# Fitting an antibody to a HicB-like antitoxin

How does an antibody cover a patch of aromatic and aliphatic side chains when acidic groups lie right beside it? Nonpolar surfaces favor burial, while carboxylates need water or a polar partner. This is the problem posed by our target, the HicB-like antitoxin of toxin-antitoxin system domain-containing protein from Cuspidothrix issatschenkoi.

Target sequence: MWDIISFFISKLTKLIKPSLEYYLNLQYLVTLYPDAEEGGYVAEIKDLPGCFTQGETLEEIMKNINEARELWIETAYEAGDNIPLPSEKDIINDPLAEFIGGV

Starting antibody Fv: VH: QVQLQQSGAELVKPGASVKISCKASGVDLKYVSTNWVKQRPGKGLEWIGQIFPVLDMKNYNGKFKGKATLTADKSSSTAYMQLSSLSSEDSAVYFCARAAGVFGDGSFDYWGQGTSVTVSS VL: DIQMTQTTSSLSASLGDRVTISCRASQDVGDYLNWYQQKPDGTVKLLIYYTTKLQSGVPSRFSGSGSGTDYSLTISNLEQEDIATYFCQQDYMLRSTFGGGTKLEIK

Predicted complex (target, then binder):
């Protein structure tokens, strides 16, 4: 009985808000910083607060930040937390950034 | 309901190693960052490092590189910190702590009870 | 390496007072700034995260403010249970540091 009610509530919730796949397909800007202490880089997605990772090479860090992005979004979605949409270009003026790219 | 249970107090000699455990219940440690913090008697808190198993990520405070080694056993939901080449400066209480929820707050919302390590000759 | 400074190491106040504890970062920490309470028995509890957000179960008399390099914790209507040491912590770019702490005592 309660499982049936839970099933219907779940279906209604999916109709009211965007799907997880919608958010996972959004493209967010990534800011890279050199890591003087470890070598390599730290990556940040400024639109997703706390979404940081690290890597030795560009290939490694882009893979790592994409995994961090997916985990961030999945965790927030399952918790019902707000998922910020990608912003436009405001991090181009970050004086600490080495370069900015998209994921 | 989330609890972090640390292993008991340690009395060790200089030059030895110690391994402190931090067992999580009410949460799957695989999906959270576990952080370690040192507090010497009468002193403040000092971050040692973190381990985040699902992202295969470890970061250390440079001061503790070569001193601390962080590992985790995902199947038992237990994180470990090994301290090597112990000296009197390593005598402290060591905490494990969980980083809260989604990455967006790397704050530590649950703390273990602390493990006292005493290095004496 | 981001240093966090709490210039006031100890502070005395009366019950019912409003108390403000300051924390300064050596560089901009992007609002990645948290506050903790450590009771005399050694237990540590999160109060405020991401500069202004109140942790679940923490009384609303606690509040956080600030930006850039300057941050504050305010306790309004001070109560006996607020006897503790208060730490700020930055968690910007994967490596965390704590301030030196401010010990609060009730007169």
């Amino acid at each position: 009985m309660w499982d049936i009610i839970s099933f219907f509530i779940s279906k209604l919730t999916k109709l009211i808000k965007p799907s997880l796949e919608y958010y996972l397909n959004l493209q967010y800007l990534v800011t890279l910083y050199p890591d003087a202490e470890e070598g390599g880089y730290v990556a940040e997605i400024k639109d997703l607060p706390g979404c940081f990772t690290q890597g030795e090479t560009l290939e490694e860090i882009m893979k790592n930040i994409n995994e961090a992005r997916e985990l961030w979004i999945e965790t927030a979605y399952e918790a019902g937390d707000n998922i910020p949409l990608p912003s436009e270009k405001d991090i181009i003026n970050d004086p600490l950034a080495e370069f900015i790219g998209g994921v | 309901q989330v609890q972090l249970q640390q292993s008991g107090a340690e009395l060790v000699k200089p030059g030895a190693s110690v391994k402190i455990s931090c067992k999580a219940s009410g949460v799957d440690l695989k999906y959270v960052s576990t952080n370690w913090v040192k507090q010497r008697p009468g002193k403040g808190l000092e971050w040692i490092g973190q381990i985040f198993p699902v992202l295969d990520m470890k970061n250390y405070n440079g001061k503790f590189k070569g001193k601390a080694t962080l590992t985790a056993d995902k199947s038992s939901s237990t994180a470990y910190m090994q301290l090597s080449s112990l000296s009197s400066e390593d005598s402290a209480v060591y905490f494990c702590a969980r980083a809260a929820g989604v990455f967006g707050d790397g704050s530590f919302d649950y703390w273990g009870q602390g493990t006292s390590v005493t290095v004496s000759s | 390496d981001i240093q966090m400074t709490q210039t006031t190491s100890s502070l005395s106040a009366s019950l019912g007072d409003r108390v403000t504890i300051s924390c300064r970062a050596s560089q901009d920490v992007g609002d990645y700034l948290n506050w903790y309470q450590q009771k005399p028995d050694g237990t540590v509890k999160l109060l405020i995260y991401y500069t202004t957000k109140l942790q679940s179960g923490v009384p609303s008399r606690f509040s956080g403010s600030g930006s850039g390099t300057d941050y504050s914790l305010t306790i309004s209507n001070l109560e006996q249970e607020d006897i503790a040491t208060y730490f700020c912590q930055q968690d910007y770019m994967l490596r965390s540091t704590f301030g030196g702490g401010t010990k609060l005592e009730i007169k």

All structures and binding effects here are computed estimates that only experiments could confirm. Residues are numbered sequentially along each chain, without an antibody numbering scheme.

At the start, the heavy chain meets the target helix bearing Leu71 and Trp72. The light chain covers the strands around target Val42 and Phe52 and reaches toward the acidic Asp35. Each mutant is made from, and compared with, the best design so far, called the parent.

## Light-chain M93K+R95N

What happens when M93K+R95N moves a positive charge along CDR-L3? The modelled interface deteriorates sharply. In the parent, light-chain Met93 lies against target Tyr33, Val42 and Phe52, while light-chain Arg95 forms a salt bridge with target Asp35. The mutant has no reliable pose, but burying a charge and losing an ion pair are both plausible costs.

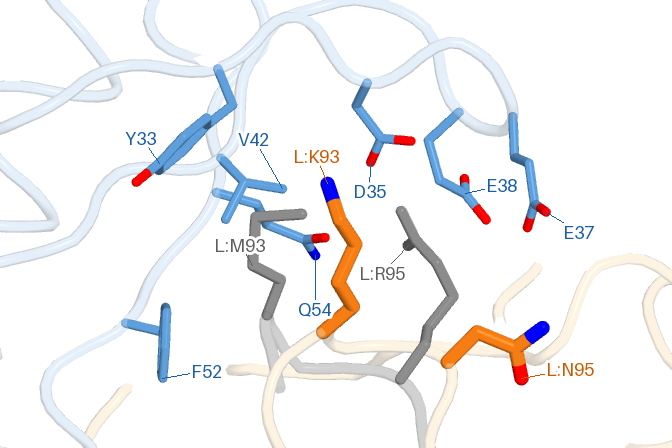
Light-chain M93K+R95N overlaid on the parent's pose, with old side chains gray, new ones orange and target residues, including Tyr33, Asp35 and Phe52, blue. Throughout, dashed lines are the polar contacts of just the one model drawn; the text goes by what most predictions agree on, which may be fewer bonds.

## Heavy-chain V102T + light-chain R95S

How do two small hydroxyl-bearing residues fare? This mutant is predicted to bind far worse. Heavy-chain Val102 rests on target Trp72, Thr75 and Ala76, and threonine brings polarity to that contact. Serine cannot reproduce the light-chain salt bridge. With the new placement uncertain, either could be responsible.

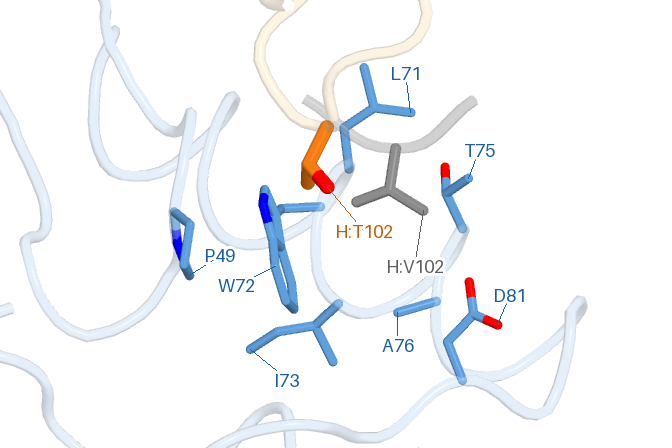
Heavy-chain V102T overlaid on the parent's pose, near target Trp72, Thr75 and Ala76.

## Heavy-chain F52I+F103L

Can aliphatic side chains stand in for two aromatic rings? The exchange is computed to be strongly unfavorable. Heavy-chain Phe52 and Phe103 contact target Leu71 and Trp72, respectively. No dependable pose emerges for the mutant, suggesting that hydrophobicity alone is insufficient at one or both positions.

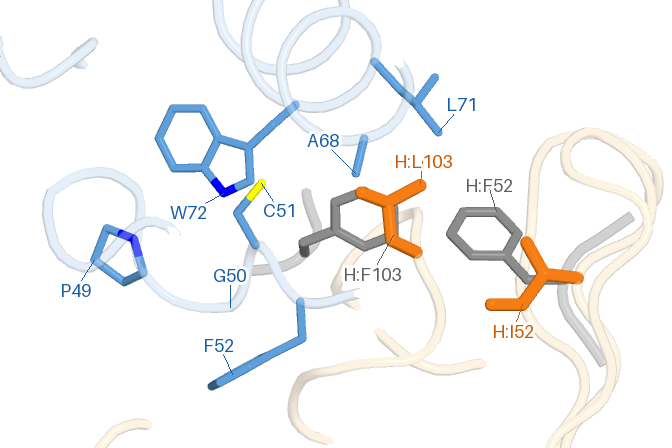
Heavy-chain F52I+F103L overlaid on the parent's pose, near target Leu71 and Trp72.

## Light-chain L94S+R95K

What if position 94 shrinks while position 95 keeps its charge? By the model, the mutant is much less likely to bind, and its placement is unresolved. Light-chain Leu94 spans target Phe52, Thr53 and Gln54, a surface that serine probably cannot cover. Lysine may also miss the geometry of arginine's salt bridge.

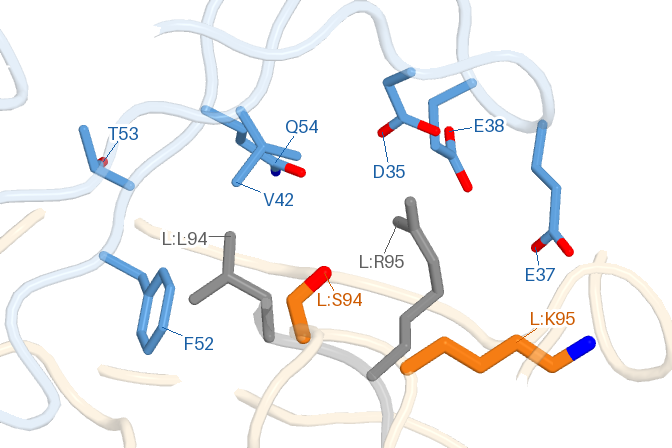
Light-chain L94S+R95K overlaid on the parent's pose, near target Asp35, Phe52 and Gln54.

## Heavy-chain L55V + light-chain Y50M

What follows from trimming a side chain in each CDR2? The pair is predicted to destabilize the complex. Heavy-chain Leu55 nestles against target Glu67, Ala68 and Leu71, whereas light-chain Tyr50 only grazes target Pro49. Valine may fall short of the helix, although there is no trustworthy pose to check.

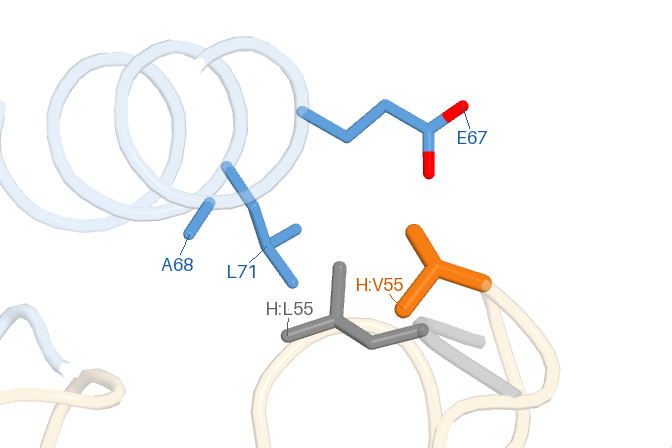
Heavy-chain L55V beside target Glu67, Ala68 and Leu71.

## Heavy-chain G104Y + light-chain R95L

Suppose we introduce a ring and replace a charge with leucine? Predicted binding becomes far worse, with no settled pose. Heavy-chain Gly104 makes a backbone-to-backbone hydrogen bond with target Pro49, which may require a conformation that tyrosine disfavors. The light-chain salt bridge is also removed, so the two effects cannot be separated.

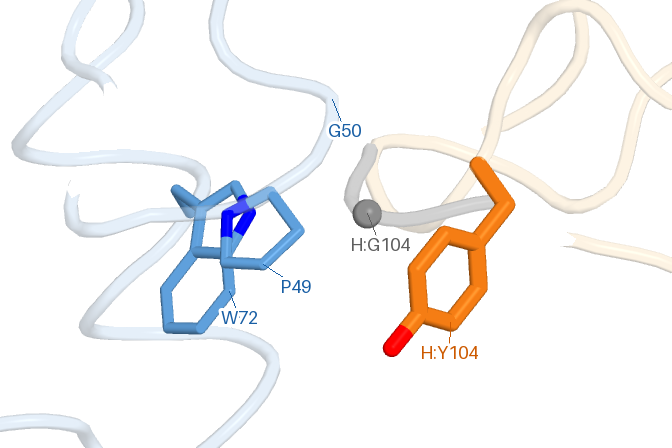
Heavy-chain G104Y beside target Pro49, Gly50 and Trp72.

## Heavy-chain V102G + light-chain M93L

What comes of removing the valine side chain and exchanging methionine for leucine? The modelled interface improves, and this mutant becomes the parent. Light-chain Leu93 keeps the contacts with target Tyr33, Val42 and Phe52 and adds Glu44. Heavy-chain Gly102 merely brushes the target where valine was packed.

Nearby, heavy-chain Phe103 and Asp105 settle against target Pro49 and Gly50. In exchange, heavy-chain Asn59 and Gly104 lose their hydrogen bonds, and heavy-chain Met57 leaves target Thr53. A more adaptable loop or a better-fitting leucine could explain the net gain.

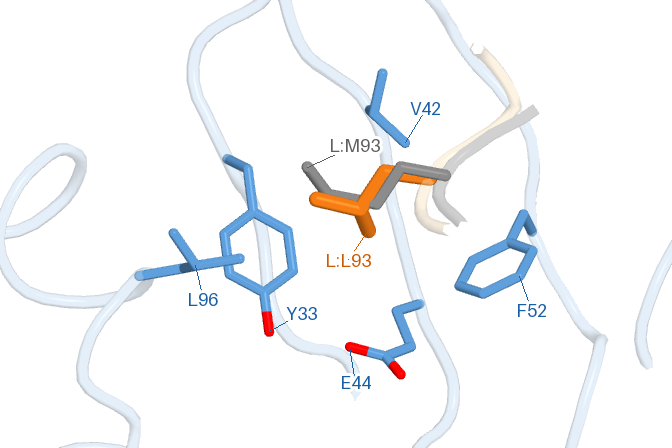
Light-chain M93L among target Tyr33, Val42, Glu44 and Phe52.

## Heavy-chain G102T + light-chain Y32I

How does the new parent take two beta-branched residues? They are computed to be highly unfavorable. Light-chain Tyr32 covers target Pro49, Gly50 and Phe52 and hydrogen-bonds to the Gly50 backbone, a bond that isoleucine's side chain cannot make. Threonine may also restrict the heavy-chain loop, but the mutant cannot be placed reliably.

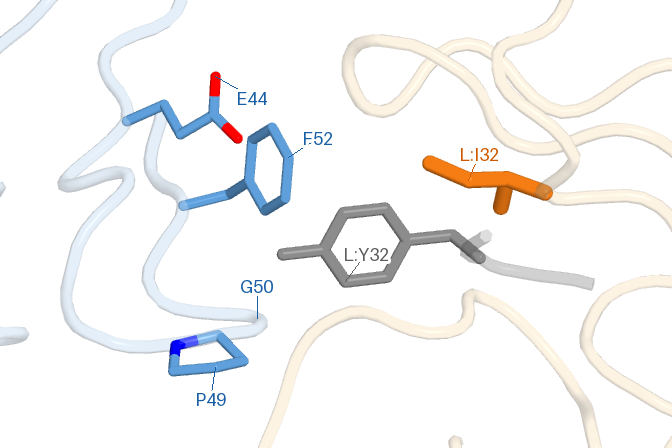
Light-chain Y32I beside target Pro49, Gly50 and Phe52.

## Heavy-chain M57Q + light-chain R95H

What do glutamine and histidine offer here? The mutant is predicted to bind worse. Heavy-chain Gln57 trades methionine's contact with target Gln54 for a hydrogen bond to Thr53. Light-chain His95 touches target Glu38, giving up arginine's salt bridge to Asp35 and contact with Glu37. Among other shifts, the backbone hydrogen bond from heavy-chain Lys58 to target Gln54 disappears. The losses apparently outweigh the gains.

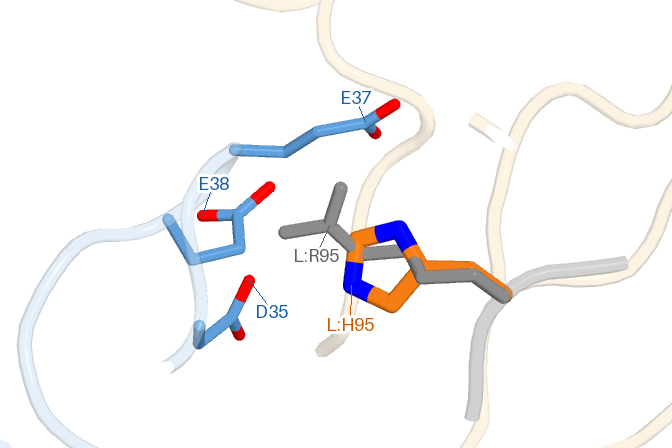
Light-chain R95H near target Asp35, Glu37 and Glu38.

## Heavy-chain D105S + light-chain Y32N

Do small, neutral polar residues suit the surface around target Gly50? They are predicted to destabilize the complex severely, leaving no clear pose. Both heavy-chain Asp105 and light-chain Tyr32 touch that glycine in the parent. Asparagine can form hydrogen bonds, but probably lacks the reach and broad face of tyrosine.

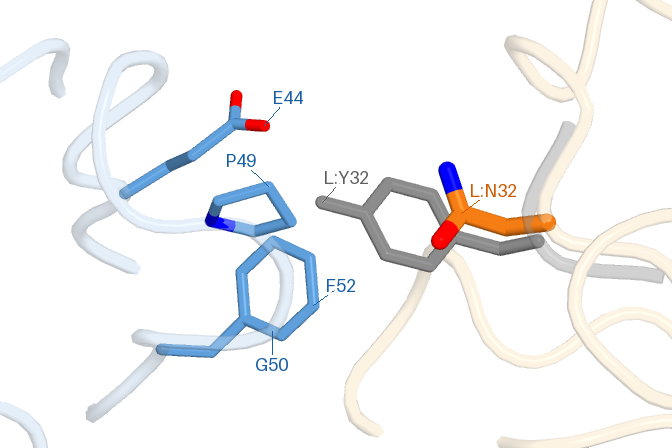
Light-chain Y32N overlaid on the parent's pose, near target Pro49, Gly50 and Phe52.

## Heavy-chain Y31H + light-chain L94F

What about a smaller ring on one chain and a new ring on the other? The modelled interface deteriorates greatly. Heavy-chain Tyr31 leans on target Leu71, and light-chain Leu94 now fits against target Val42, Phe52, Thr53 and Gln54. Phenylalanine may be the wrong shape for that space, though the mutant's contacts remain uncertain.

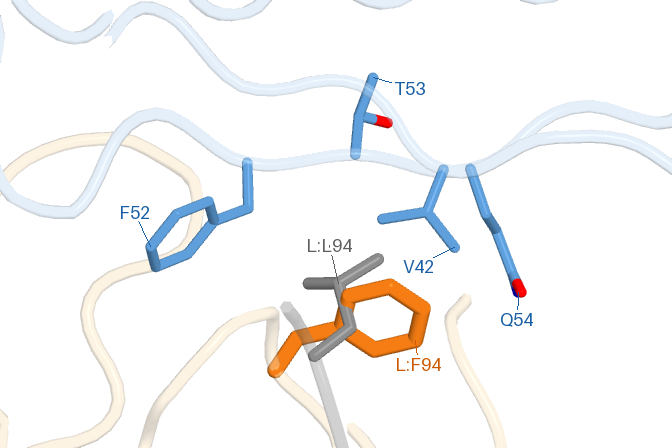
Light-chain L94F beside target Val42, Phe52, Thr53 and Gln54.

## Heavy-chain L55W + light-chain L94Y

What if two interface leucines become large aromatics? Binding is far less likely, by the model, and no convincing pose appears. Heavy-chain Leu55 already meets the target helix, and light-chain Leu94 the strands, so extra bulk at either site could hold the partners apart.

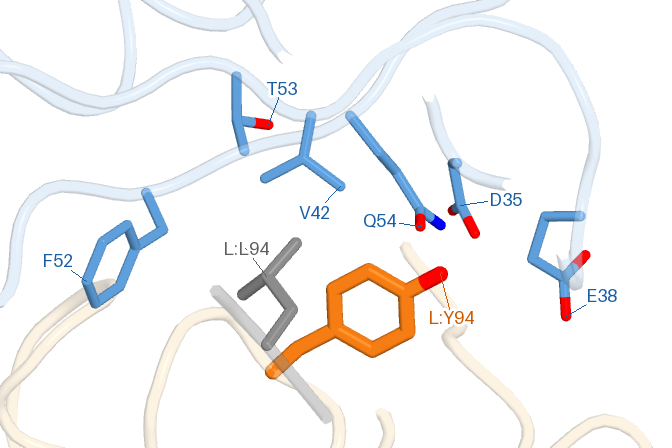
Light-chain L94Y overlaid on the parent's pose, near target Val42, Phe52 and Gln54.

## Heavy-chain G101S+G102W

How does CDR-H3 respond when adjacent glycines acquire side chains? The change is computed to be unfavorable. Both glycines only skim the target in the parent. Heavy-chain Trp102 now rests on target Thr75 and Ala76, but heavy-chain Ser101 finds no steady partner. The loop also loses its Phe103 and Asp105 contacts with target Pro49 and Gly50, suggesting that the new packing displaces the old.

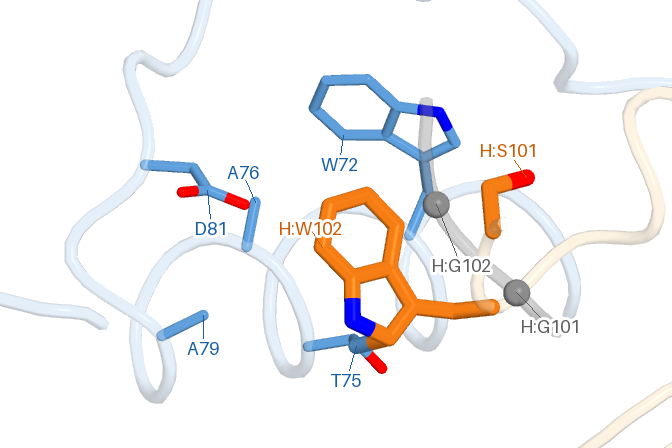
Heavy-chain G101S+G102W near target Trp72, Thr75 and Ala76.

## Heavy-chain G101Y+D105F

And if rings enter the same loop at positions 101 and 105? This mutant is predicted to bind far better and becomes the parent. Where glycine scarcely reached target Thr75, heavy-chain Tyr101 lies against target Leu71 and Trp72 and hydrogen-bonds to the Ala68 backbone. Heavy-chain Phe105 retains the contact with target Gly50.

Hydrogen bonds also form from heavy-chain Asn59 to target Gln54 and from light-chain Tyr92 to target Glu44. Filling space beside the helix and removing a carboxylate from an acidic interface may both contribute.

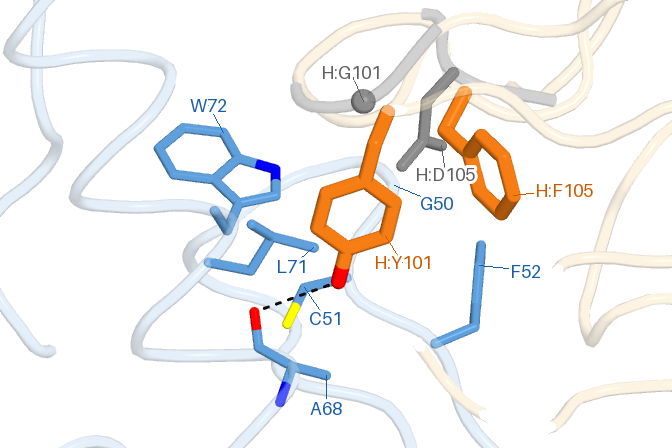
Heavy-chain G101Y+D105F among target Gly50, Ala68, Leu71 and Trp72.

## Heavy-chain Y101F+F103T

What happens when position 101 loses its hydroxyl and position 103 its ring? Predicted binding is essentially unchanged, so the parent stays. Heavy-chain Phe101 lacks the hydrogen bond but contacts target Gly50, Ala68, Leu71 and Trp72. Heavy-chain Thr103 just grazes target Asp81, while heavy-chain Phe105 takes over the contact with target Pro49. The ring at 101 may matter more than its hydroxyl, although opposing effects could cancel.

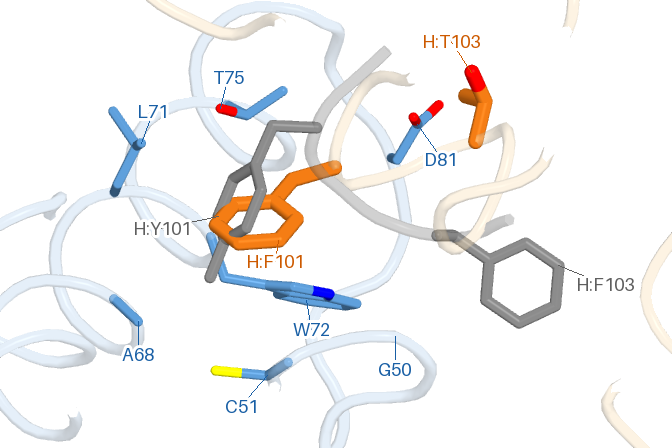
Heavy-chain Y101F+F103T near target Ala68, Leu71, Trp72 and Asp81.

## Heavy-chain F105L + light-chain L94D

How does leucine at 105 combine with aspartate at 94? The pair is predicted to destabilize the complex greatly, and its pose is undetermined. Light-chain Asp94 would put a charge where leucine meets target Val42, Phe52 and Thr53, probably at a high cost in lost hydration. Heavy-chain Leu105 may also cover target Gly50 less well than phenylalanine.

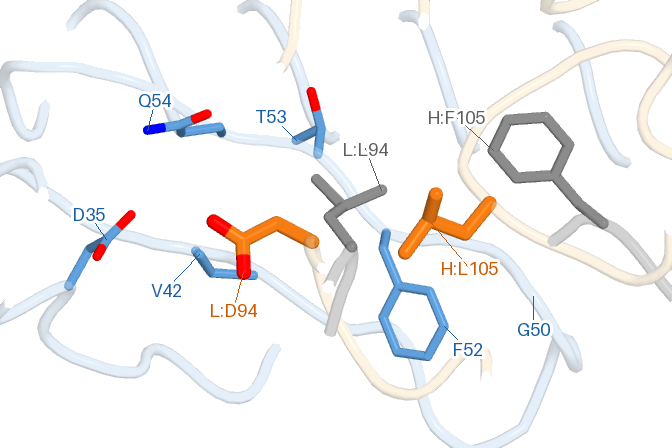
Heavy-chain F105L + light-chain L94D overlaid on the parent's pose, near target Val42, Gly50 and Phe52.

## Heavy-chain K58T+G102H

What do threonine at 58 and histidine at 102 bring? The mutant is less likely to bind, by the model. Heavy-chain Thr58 preserves the backbone hydrogen bond to target Gln54, and heavy-chain His102 replaces glycine's faint contacts with a hydrogen bond to target Asp81. However, heavy-chain Asn59 loses its bond to target Gln54, and heavy-chain Phe103 leaves target Pro49. A local gain again seems to cost neighboring contacts.

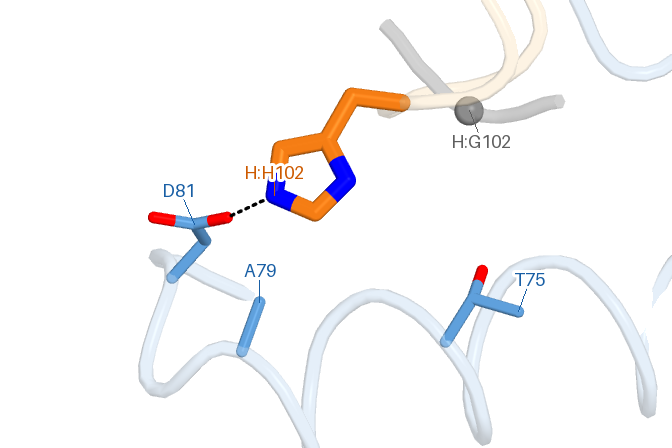
Heavy-chain G102H near target Thr75, Ala79 and Asp81, with the parent overlaid on the mutant's pose.

## Heavy-chain Y31Q + light-chain D91G

What results from exchanging a ring for an amide and deleting a carboxylate? The combination is computed to be favorable and is carried forward. Local contacts hardly explain why: heavy-chain Gln31 still meets target Leu71, and light-chain Gly91, like aspartate, only brushes target Phe52.

Elsewhere, the backbones of heavy-chain Gly102 and Gly104 gain hydrogen bonds to target Trp72 and Pro49. Light-chain Tyr32 gains packing against target Gly50, while light-chain Leu94 loses touch with target Val42. Removing the charge may let neighboring loops settle, but neither mutation is tested alone.

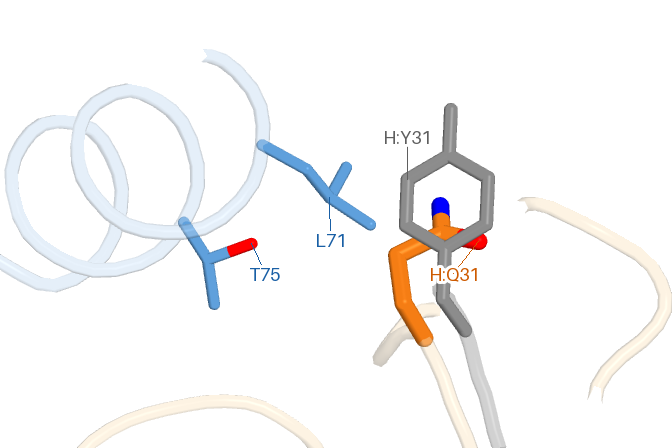
Heavy-chain Y31Q beside target Leu71 and Thr75.

## What does this target want from a binder?

That last mutant is the best overall and is predicted to bind far better than the start, with a confidently modelled interface. It carries heavy-chain Y31Q+G101Y+V102G+D105F and light-chain D91G+M93L.

Final sequence: VH: QVQLQQSGAELVKPGASVKISCKASGVDLKQVSTNWVKQRPGKGLEWIGQIFPVLDMKNYNGKFKGKATLTADKSSSTAYMQLSSLSSEDSAVYFCARAAYGFGFGSFDYWGQGTSVTVSS VL: DIQMTQTTSSLSASLGDRVTISCRASQDVGDYLNWYQQKPDGTVKLLIYYTTKLQSGVPSRFSGSGSGTDYSLTISNLEQEDIATYFCQQGYLLRSTFGGGTKLEIK

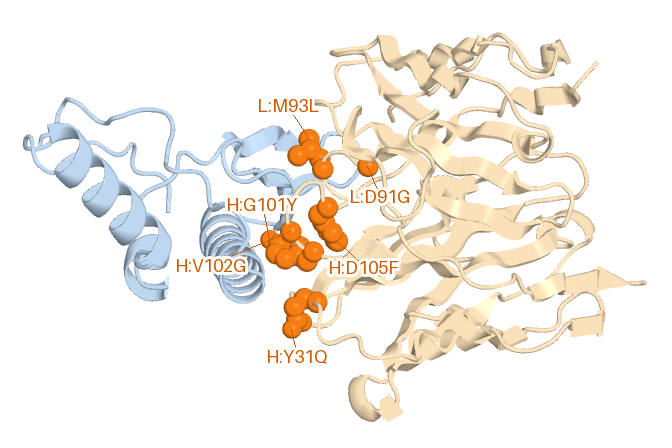
The final complex, with the target pale blue, the antibody pale orange and side chains that differ from the start shown as orange spheres.

On the heavy chain, the predictions favor an aromatic ring at 101 against target Leu71 and Trp72, with leucine at 55 along the same helix and phenylalanine at 105 over target Gly50. They favor glycine at heavy-chain 102 and 104, where the backbone supplies the hydrogen bonds. Heavy-chain Lys58 and Asn59 hold target Gln54, and heavy-chain Lys65 pairs with target Glu38.

On the light chain, they favor Tyr32, Tyr92, Leu93 and Leu94 gathered around target Phe52. Arginine is preferred at light-chain 95, since every mutant replacing it fares worse, although its early salt bridge is not among the final contacts.

Because the mutations come in pairs, each single-position lesson is an inference. With that caution, the predictions argue against charge at light-chain 93 or 94, aromatic or small polar residues at light-chain 94, loss of the light-chain Tyr32 ring, and bulk at heavy-chain 102 or 104. They favor closely fitted nonpolar side chains over the target's hydrophobic patch, with polar partners for its backbone and acidic edge.